Scientist: Our target is a protein containing a lysozyme inhibitor LprI-like N-terminal domain. Its site is a helical surface where hydrophobic side chains lie among charged ones.

The target sequence is: MLKYVFFSLLLIPATATAEKLPPASEPLSDCTAPQTDPNAVHQCLFAMGDQVERDMVRAYLDAQAALAAFDQAFSRKADASASALLQSSQIAFEEYRKYHCAFPERLSLGGTAAINVTLSCRIDLTRSRIEQLQDYATAR

The starting minibinder, 94 residues long, is: MSLKEKMKKLKKILKVLKKLLKEVKKKDTKNDRNIRPLKLMVEEIIEYIESAKTSMQADKIFEQVIALVIYIQDDEQFKDLESYAEKLKKILEE

Co-folded model of the target and the binder:
């Protein structure tokens, strides 16, 4: 009687799910490809994040200039202005990004790997936001 | 207004922005995430002024300075910077 054969099958599914972390976002993959040192990966992500943040500010200022021209052309009331709405949405995006990208650290044991996932999350969301801001600047 | 008059107004704005940037850098810490967007906005507008050559570029920068003024005035955390926002607003209205 082979009573032990069925016992070993119950252990395999749990280990398979534990090995599948959420897919690393593109920024983390790009910074990990040339190096494995966690500090070097961190420096790569920090520099990329700084540049992406500057790109977002540029896209925001371009969108504001475009929306200001739109608001003037249509004599909008201040509380209906597209520029004021853009500012409110940018503040909300920055708060959303802050809390959403805190989840990798909260759901892990911590350490440099968790910090690098948080940085990658912020860059990924910020790149998507840049595209939205560019649409506001050109779609008007 | 002529391009020459616009460039003169941008020079006045630039002087205020450089002083504002110094104050923002004093407040900038590694932990103050709320001041960093303001610092970057001031830095980018300074760069735009320093590279501006056309009337269209100047007009765009005036709108961006208006957006900066509102950004400062609508946030209580920037109350100490209100005097810079008022100086910029005054120059824009001249």
């Amino acid at each position: 009687m082979l009573k032990y054969v069925f016992f070993s099958l119950l252990l395999i599914p749990a280990t398979a799910t534990a090995e599948k972390l959420p897919p690393a976002s593109e920024p983390l993959s790009d910074c990990t490809a040339p190096q494995t040192d966690p500090n070097a990966v961190h420096q790569c992500l920090f520099a990329m994040g700084d540049q992406v943040e500057r790109d977002m500010v540029r896209a925001y200022l371009d969108a504001q200039a475009a929306l200001a021209a739109f608001d003037q052309a249509f004599s909008r009331k201040a509380d209906a202005s597209a520029s004021a709405l853009l500012q409110s949405s940018q503040i909300a995006f920055e708060e959303y990004r802050k809390y959403h990208c805190a989840f990798p650290e909260r759901l892990s044991l911590g350490g440099t790997a968790a910090i690098n996932v948080t940085l990658s999350c912020r860059i990924d969301l910020t790149r998507s936001r840049i595209e939205q801001l560019q649409d506001y600047a050109t779609a008007r | 207004m002529s391009l020459k008059e616009k460039m003169k107004k941008l020079k006045k704005i630039l002087k205020v922005l450089k002083k504002l940037l110094k104050e923002v850098k004093k407040k900038d810490t590694k932990n103050d995430r709320n001041i960093r967007p303001l610092k970057l906005m001031v830095e980018e507008i300074i760069e735009y002024i320093e590279s501006a050559k056309t009337s269209m570029q100047a007009d765009k920068i005036f709108e961006q300075v208006i957006a900066l003024v509102i950004y400062i005035q609508d946030d209580e955390q920037f109350k100490d910077l209100e005097s810079y926002a008022e100086k910029l607003k005054k120059i824009l209205e001249e």

Colleague: Every structure and binding outcome here is computed, not measured. The binder meets the site with its second and third helices.

Scientist: What happens with glutamine in place of Glu44 and isoleucine in place of Tyr48, on the binder's second helix?

Colleague: Predicted binding is greatly reduced, with no reliable pose. Glutamine cannot keep Glu44's salt bridge to target Arg58, while Tyr48 only grazes the target. The lost charge is the likelier cause, though neither edit is isolated.

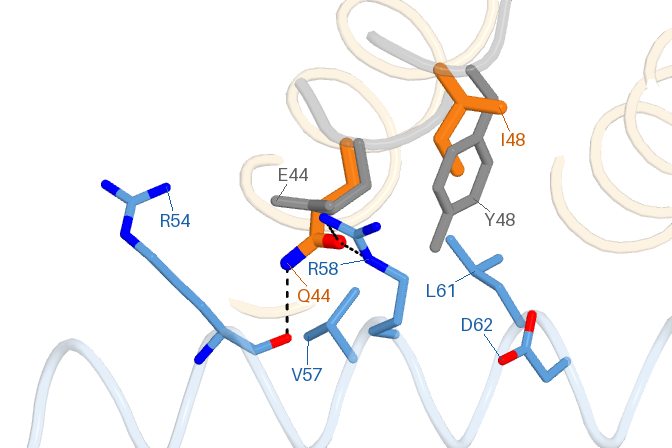
Glutamine in place of Glu44 and isoleucine in place of Tyr48, with old side chains gray, new ones orange, and target residues, including Arg58 and Leu61, blue. Here and below, any dashes link polar atoms that lie close in one sampled model; the description keeps to bonds found in a majority of the models.

Scientist: And glycine in place of Leu40, with aspartate in place of Glu44?

Colleague: That is predicted to bind far worse, and its placement is uncertain. Glycine removes the side chain resting against target Glu53, Arg54 and Val57, while the shorter aspartate may not reach Arg58.

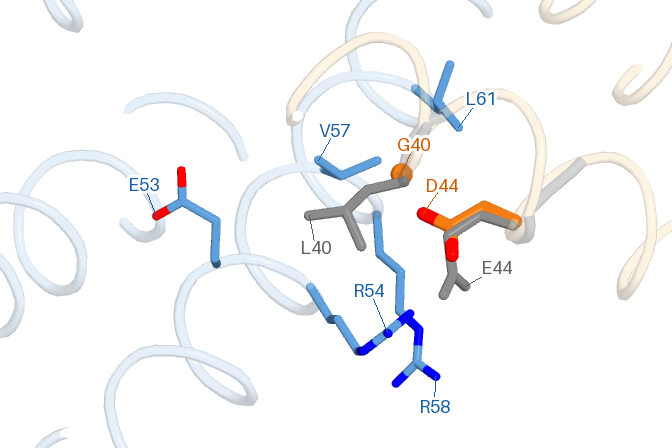
Glycine in place of Leu40 and aspartate in place of Glu44, overlaid on the earlier pose near target Val57 and Arg58.

Scientist: What about isoleucine in place of Glu43, on the same helix?

Colleague: Predicted binding is reduced. A salt bridge to target Arg54 becomes a glancing contact. Binder Glu47 picks up that arginine, apparently without fully compensating.

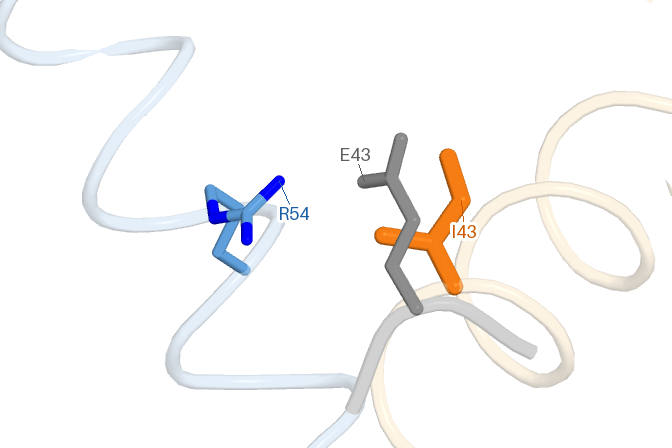
Isoleucine in place of Glu43, beside target Arg54.

Scientist: On the binder's third helix, how does asparagine in place of Tyr71 fare?

Colleague: It is predicted to bind much worse, without a dependable pose. Tyr71 only brushes target Tyr60, Gln87 and Glu94, so its contacts don't explain so large a loss.

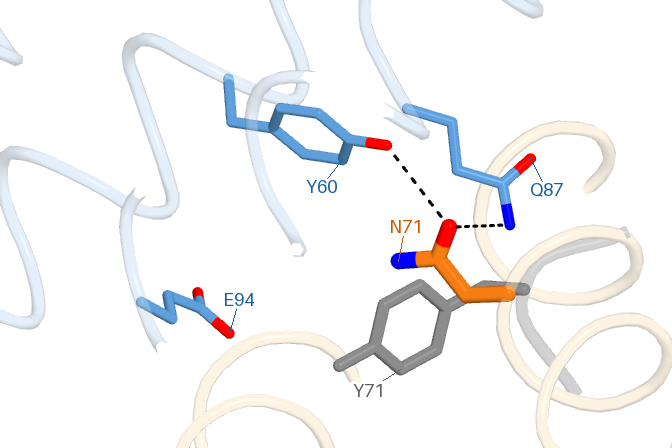
Asparagine in place of Tyr71, near target Tyr60, Gln87 and Glu94.

Scientist: And arginine in place of Glu63, also on that helix?

Colleague: Predicted binding is essentially unchanged, so the start remains the running best. Arginine keeps contact with target Ala65 and Ala68 and adds Ala69, but loses the hydrogen bond to Gln72. Either charge seems tolerable here.

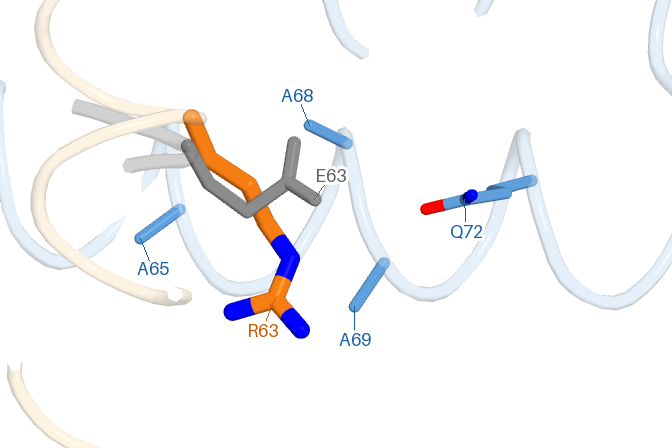
Arginine in place of Glu63, near target Ala65, Ala68, Ala69 and Gln72.

Scientist: This round has glutamine in place of Tyr48 and threonine in place of Glu63. The result?

Colleague: Predicted binding is sharply reduced, and no clear pose emerges. Tyr48's light contact with target Arg58 and Leu61 hardly explains that. Threonine suits helices poorly and may not reach target Gln72, but either edit could be responsible.

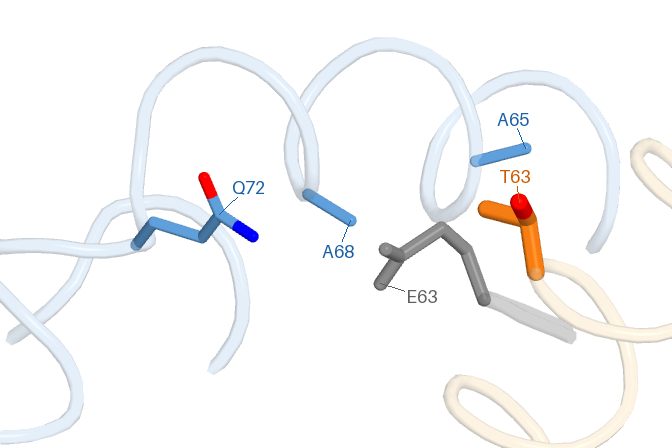
Threonine in place of Glu63, near target Ala65, Ala68 and Gln72.

Scientist: What of valine in place of Leu40, with alanine in place of Lys60 on the third helix?

Colleague: The pair is predicted to bind far worse, with no settled placement. Valine has less reach toward target Val57, and alanine cannot form Lys60's salt bridge to target Asp62. Both may contribute.

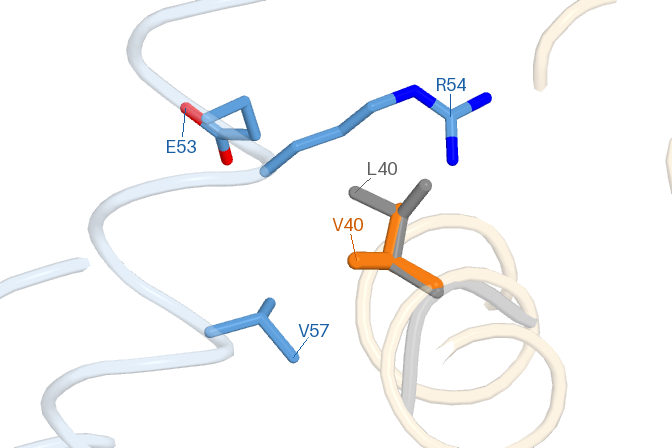
Valine in place of Leu40, overlaid on the earlier pose near target Glu53, Arg54 and Val57.

Scientist: Arginine in place of Glu43 and methionine in place of Tyr71?

Colleague: Predicted binding is heavily reduced, leaving the pose in doubt. Arginine may repel target Arg54, Glu43's partner, though position 71 is also sensitive on its own.

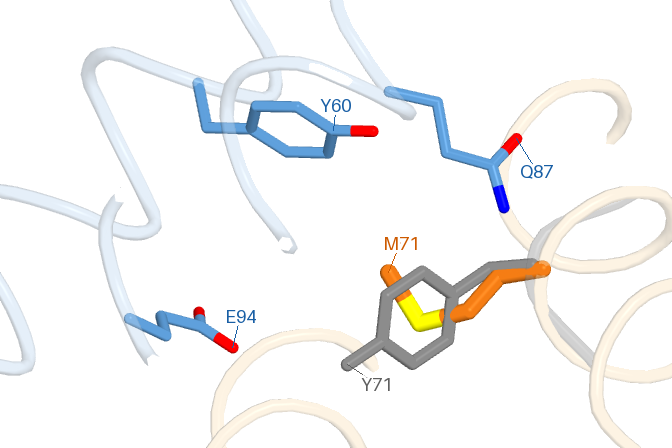
Methionine in place of Tyr71, overlaid on the earlier pose near target Tyr60, Gln87 and Glu94.

Scientist: How about lysine in place of Glu44 and leucine in place of Glu63?

Colleague: This variant is predicted to bind much worse and cannot be placed reliably. Lysine would bring positive charge toward target Arg58, and leucine cannot hydrogen-bond to target Gln72. I suspect the charge reversal more.

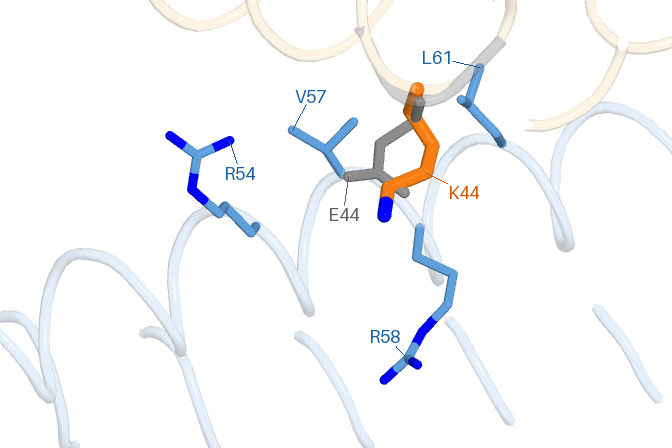
Lysine in place of Glu44, near target Arg54 and Arg58.

Scientist: And threonine in place of Ala67 with serine in place of Tyr71, both on the third helix?

Colleague: Predicted binding is reduced. Threonine rests on target Gln64 as alanine does, serine only skims target Gln87, and binder Met41 loses contact with target Val57. The packing may loosen through either edit.

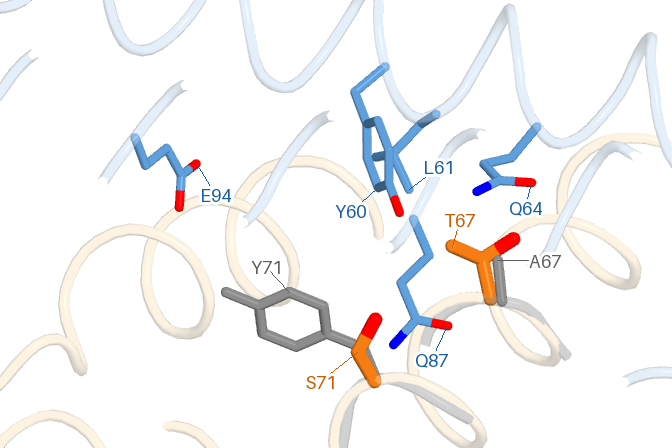
Threonine in place of Ala67 and serine in place of Tyr71, near target Gln64 and Gln87.

Scientist: What about aspartate in place of Arg33, on the second helix, and tyrosine in place of Glu63?

Colleague: That is predicted to bind better, and both edits enter the running best. Arg33 sits against the like charge of target Lys98, whereas aspartate forms a salt bridge with target Arg122. Tyrosine covers target Ala65, Ala68, Ala69 and Gln72 while preserving the hydrogen bond to Gln72. Both look helpful, but the credit can't be divided.

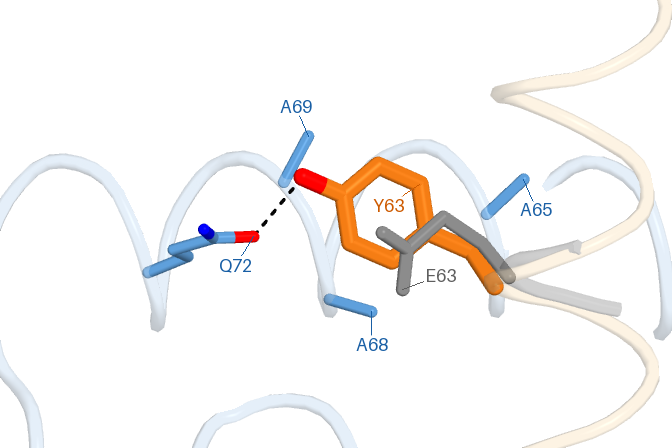
Tyrosine in place of Glu63, near target Ala65, Ala68, Ala69 and Gln72.

Scientist: From there, proline in place of Ala67 and leucine in place of Ile70?

Colleague: Predicted binding is greatly reduced, with no trustworthy pose. Ile70 scarcely meets target Gln87, so the likelier cause is proline distorting the third helix where it lies against target Gln64.

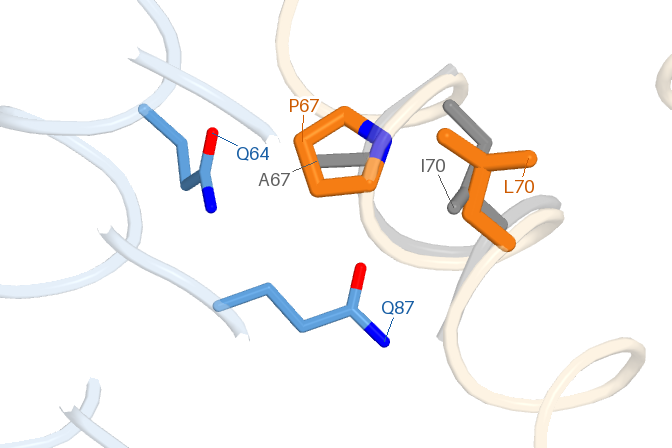
Proline in place of Ala67 and leucine in place of Ile70, overlaid on the earlier pose near target Gln64 and Gln87.

Scientist: What does lysine in place of Glu44 do alone?

Colleague: It is predicted to bind far worse. In the running best, Glu44 forms salt bridges with target Arg54 and Arg58; lysine instead leans on target Leu61. This isolates position 44 and suggests those arginines need a negative partner.

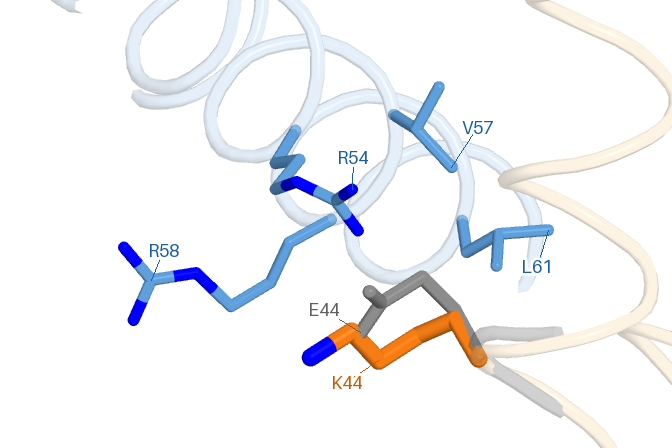
Lysine in place of Glu44, near target Arg54, Arg58 and Leu61.

Scientist: And phenylalanine in place of Pro37, on the second helix?

Colleague: Predicted binding is greatly improved, making this the running best. Proline contacts only target Glu94, while phenylalanine also reaches Met56, Val57, Tyr60 and Gln90. The ring probably fills a largely hydrophobic patch, and removing proline may steady the helix. Binder Asp33 also gains a salt bridge to target Arg97.

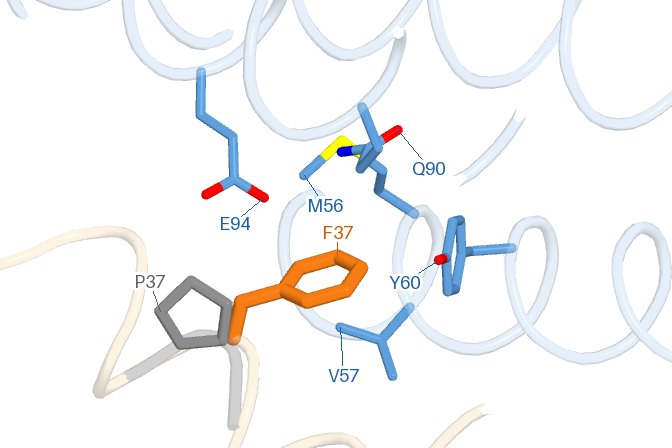
Phenylalanine in place of Pro37, near target Met56, Val57, Tyr60, Gln90 and Glu94.

Scientist: How does leucine in place of the binder's Gln64, on the third helix, fare?

Colleague: It is predicted to bind much worse. Leucine still touches target Leu61 and Ala65 but cannot make glutamine's hydrogen bond to the Leu61 backbone. Binder Met41, Lys60 and Tyr63 also lose some packing, so that bond may align the interface.

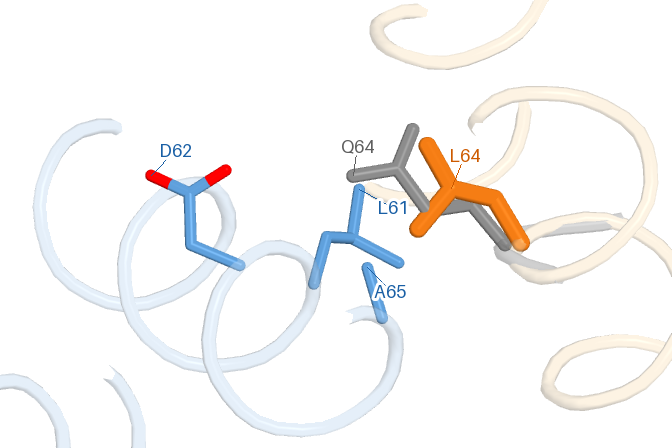
Leucine in place of Gln64, near target Leu61, Asp62 and Ala65.

Scientist: And alanine in place of Asp74, further along that helix?

Colleague: Predicted binding is about the same, and the running best keeps aspartate. Hydrogen bonds from Asp74 and binder Tyr71 to target Gln87 disappear, while Tyr71 gains contact with target Ile91. Those bonds seem dispensable or compensated.

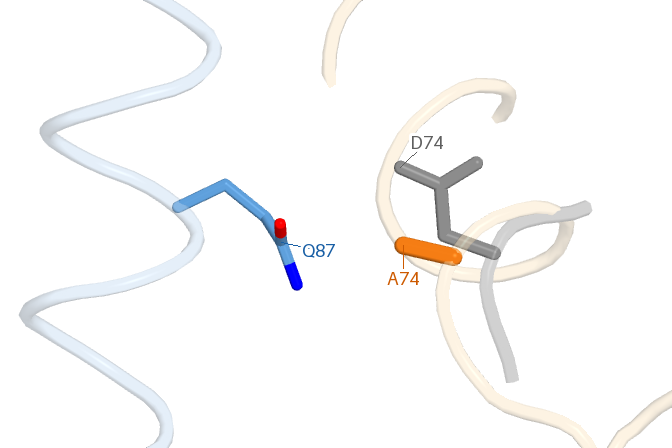
Alanine in place of Asp74, beside target Gln87.

Scientist: This round pairs glutamine in place of Glu44 with leucine in place of Lys60. What follows?

Colleague: Predicted binding is severely reduced, and the pose is unresolved. Neutral side chains cannot maintain the salt bridges to target Arg58 and Asp62, and either loss could matter.

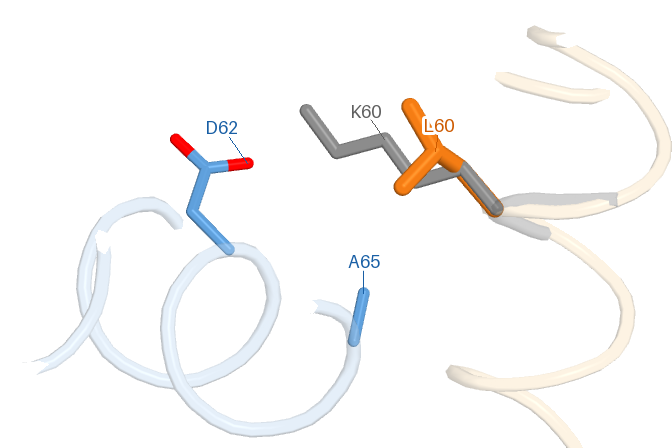
Leucine in place of Lys60, overlaid on the earlier pose near target Asp62 and Ala65.

Scientist: What about proline in place of Phe37 and arginine in place of Glu44?

Colleague: That is predicted to bind far worse, with no convincing placement. It removes the ring lying against target Met56, Val57 and Tyr60, and probably adds repulsion with target Arg58.

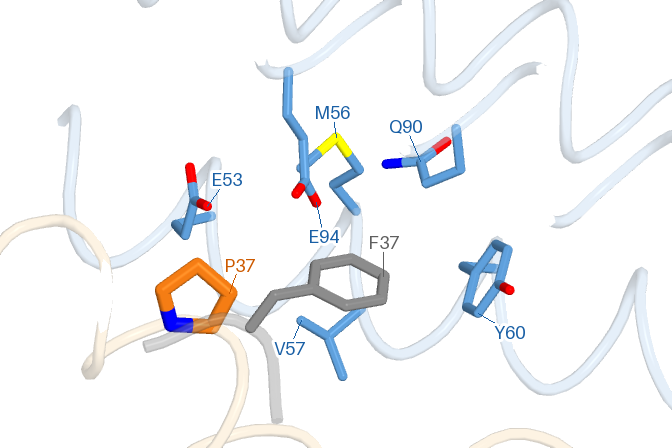
Proline in place of Phe37, near target Met56, Val57 and Tyr60.

Scientist: Which design ranks best overall?

Colleague: The one with aspartate in place of Arg33, phenylalanine in place of Pro37 and tyrosine in place of Glu63. It is predicted to bind far better than the start, with a confidently modelled interface.

Its sequence is: MSLKEKMKKLKKILKVLKKLLKEVKKKDTKNDDNIRFLKLMVEEIIEYIESAKTSMQADKIFYQVIALVIYIQDDEQFKDLESYAEKLKKILEE

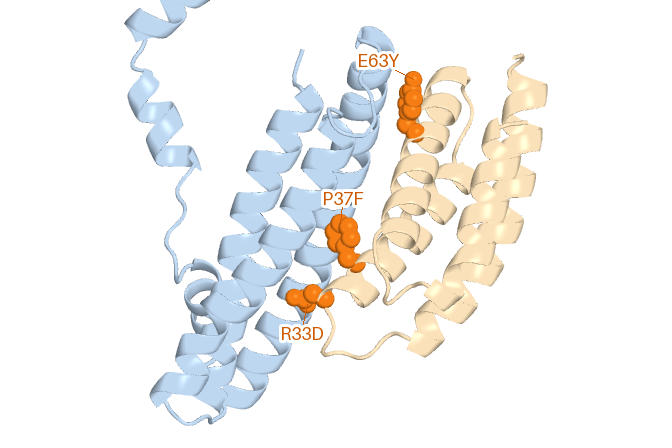
The final complex, with the target pale blue, the binder pale orange, and side chains that differ from the start as orange spheres.

Scientist: So what does this target want from a binder?

Colleague: The predictions most clearly favor an aromatic ring at binder position 37 against the hydrophobic patch, glutamate at 44 facing target Arg58, and glutamine at 64 bonding to the target's backbone. Single edits also support keeping binder Glu43 and Tyr71. Paired edits suggest, less firmly, aspartate at 33 near the target's arginines, leucine at 40 for packing, lysine at 60 opposite target Asp62, and tyrosine at 63 over the target's alanines. Position 74 tolerates alanine. The predictions argue against positive charge at 44 and a nonpolar side chain at 64, and probably against neutralizing 44, shrinking 40 or putting proline in the contacting helices.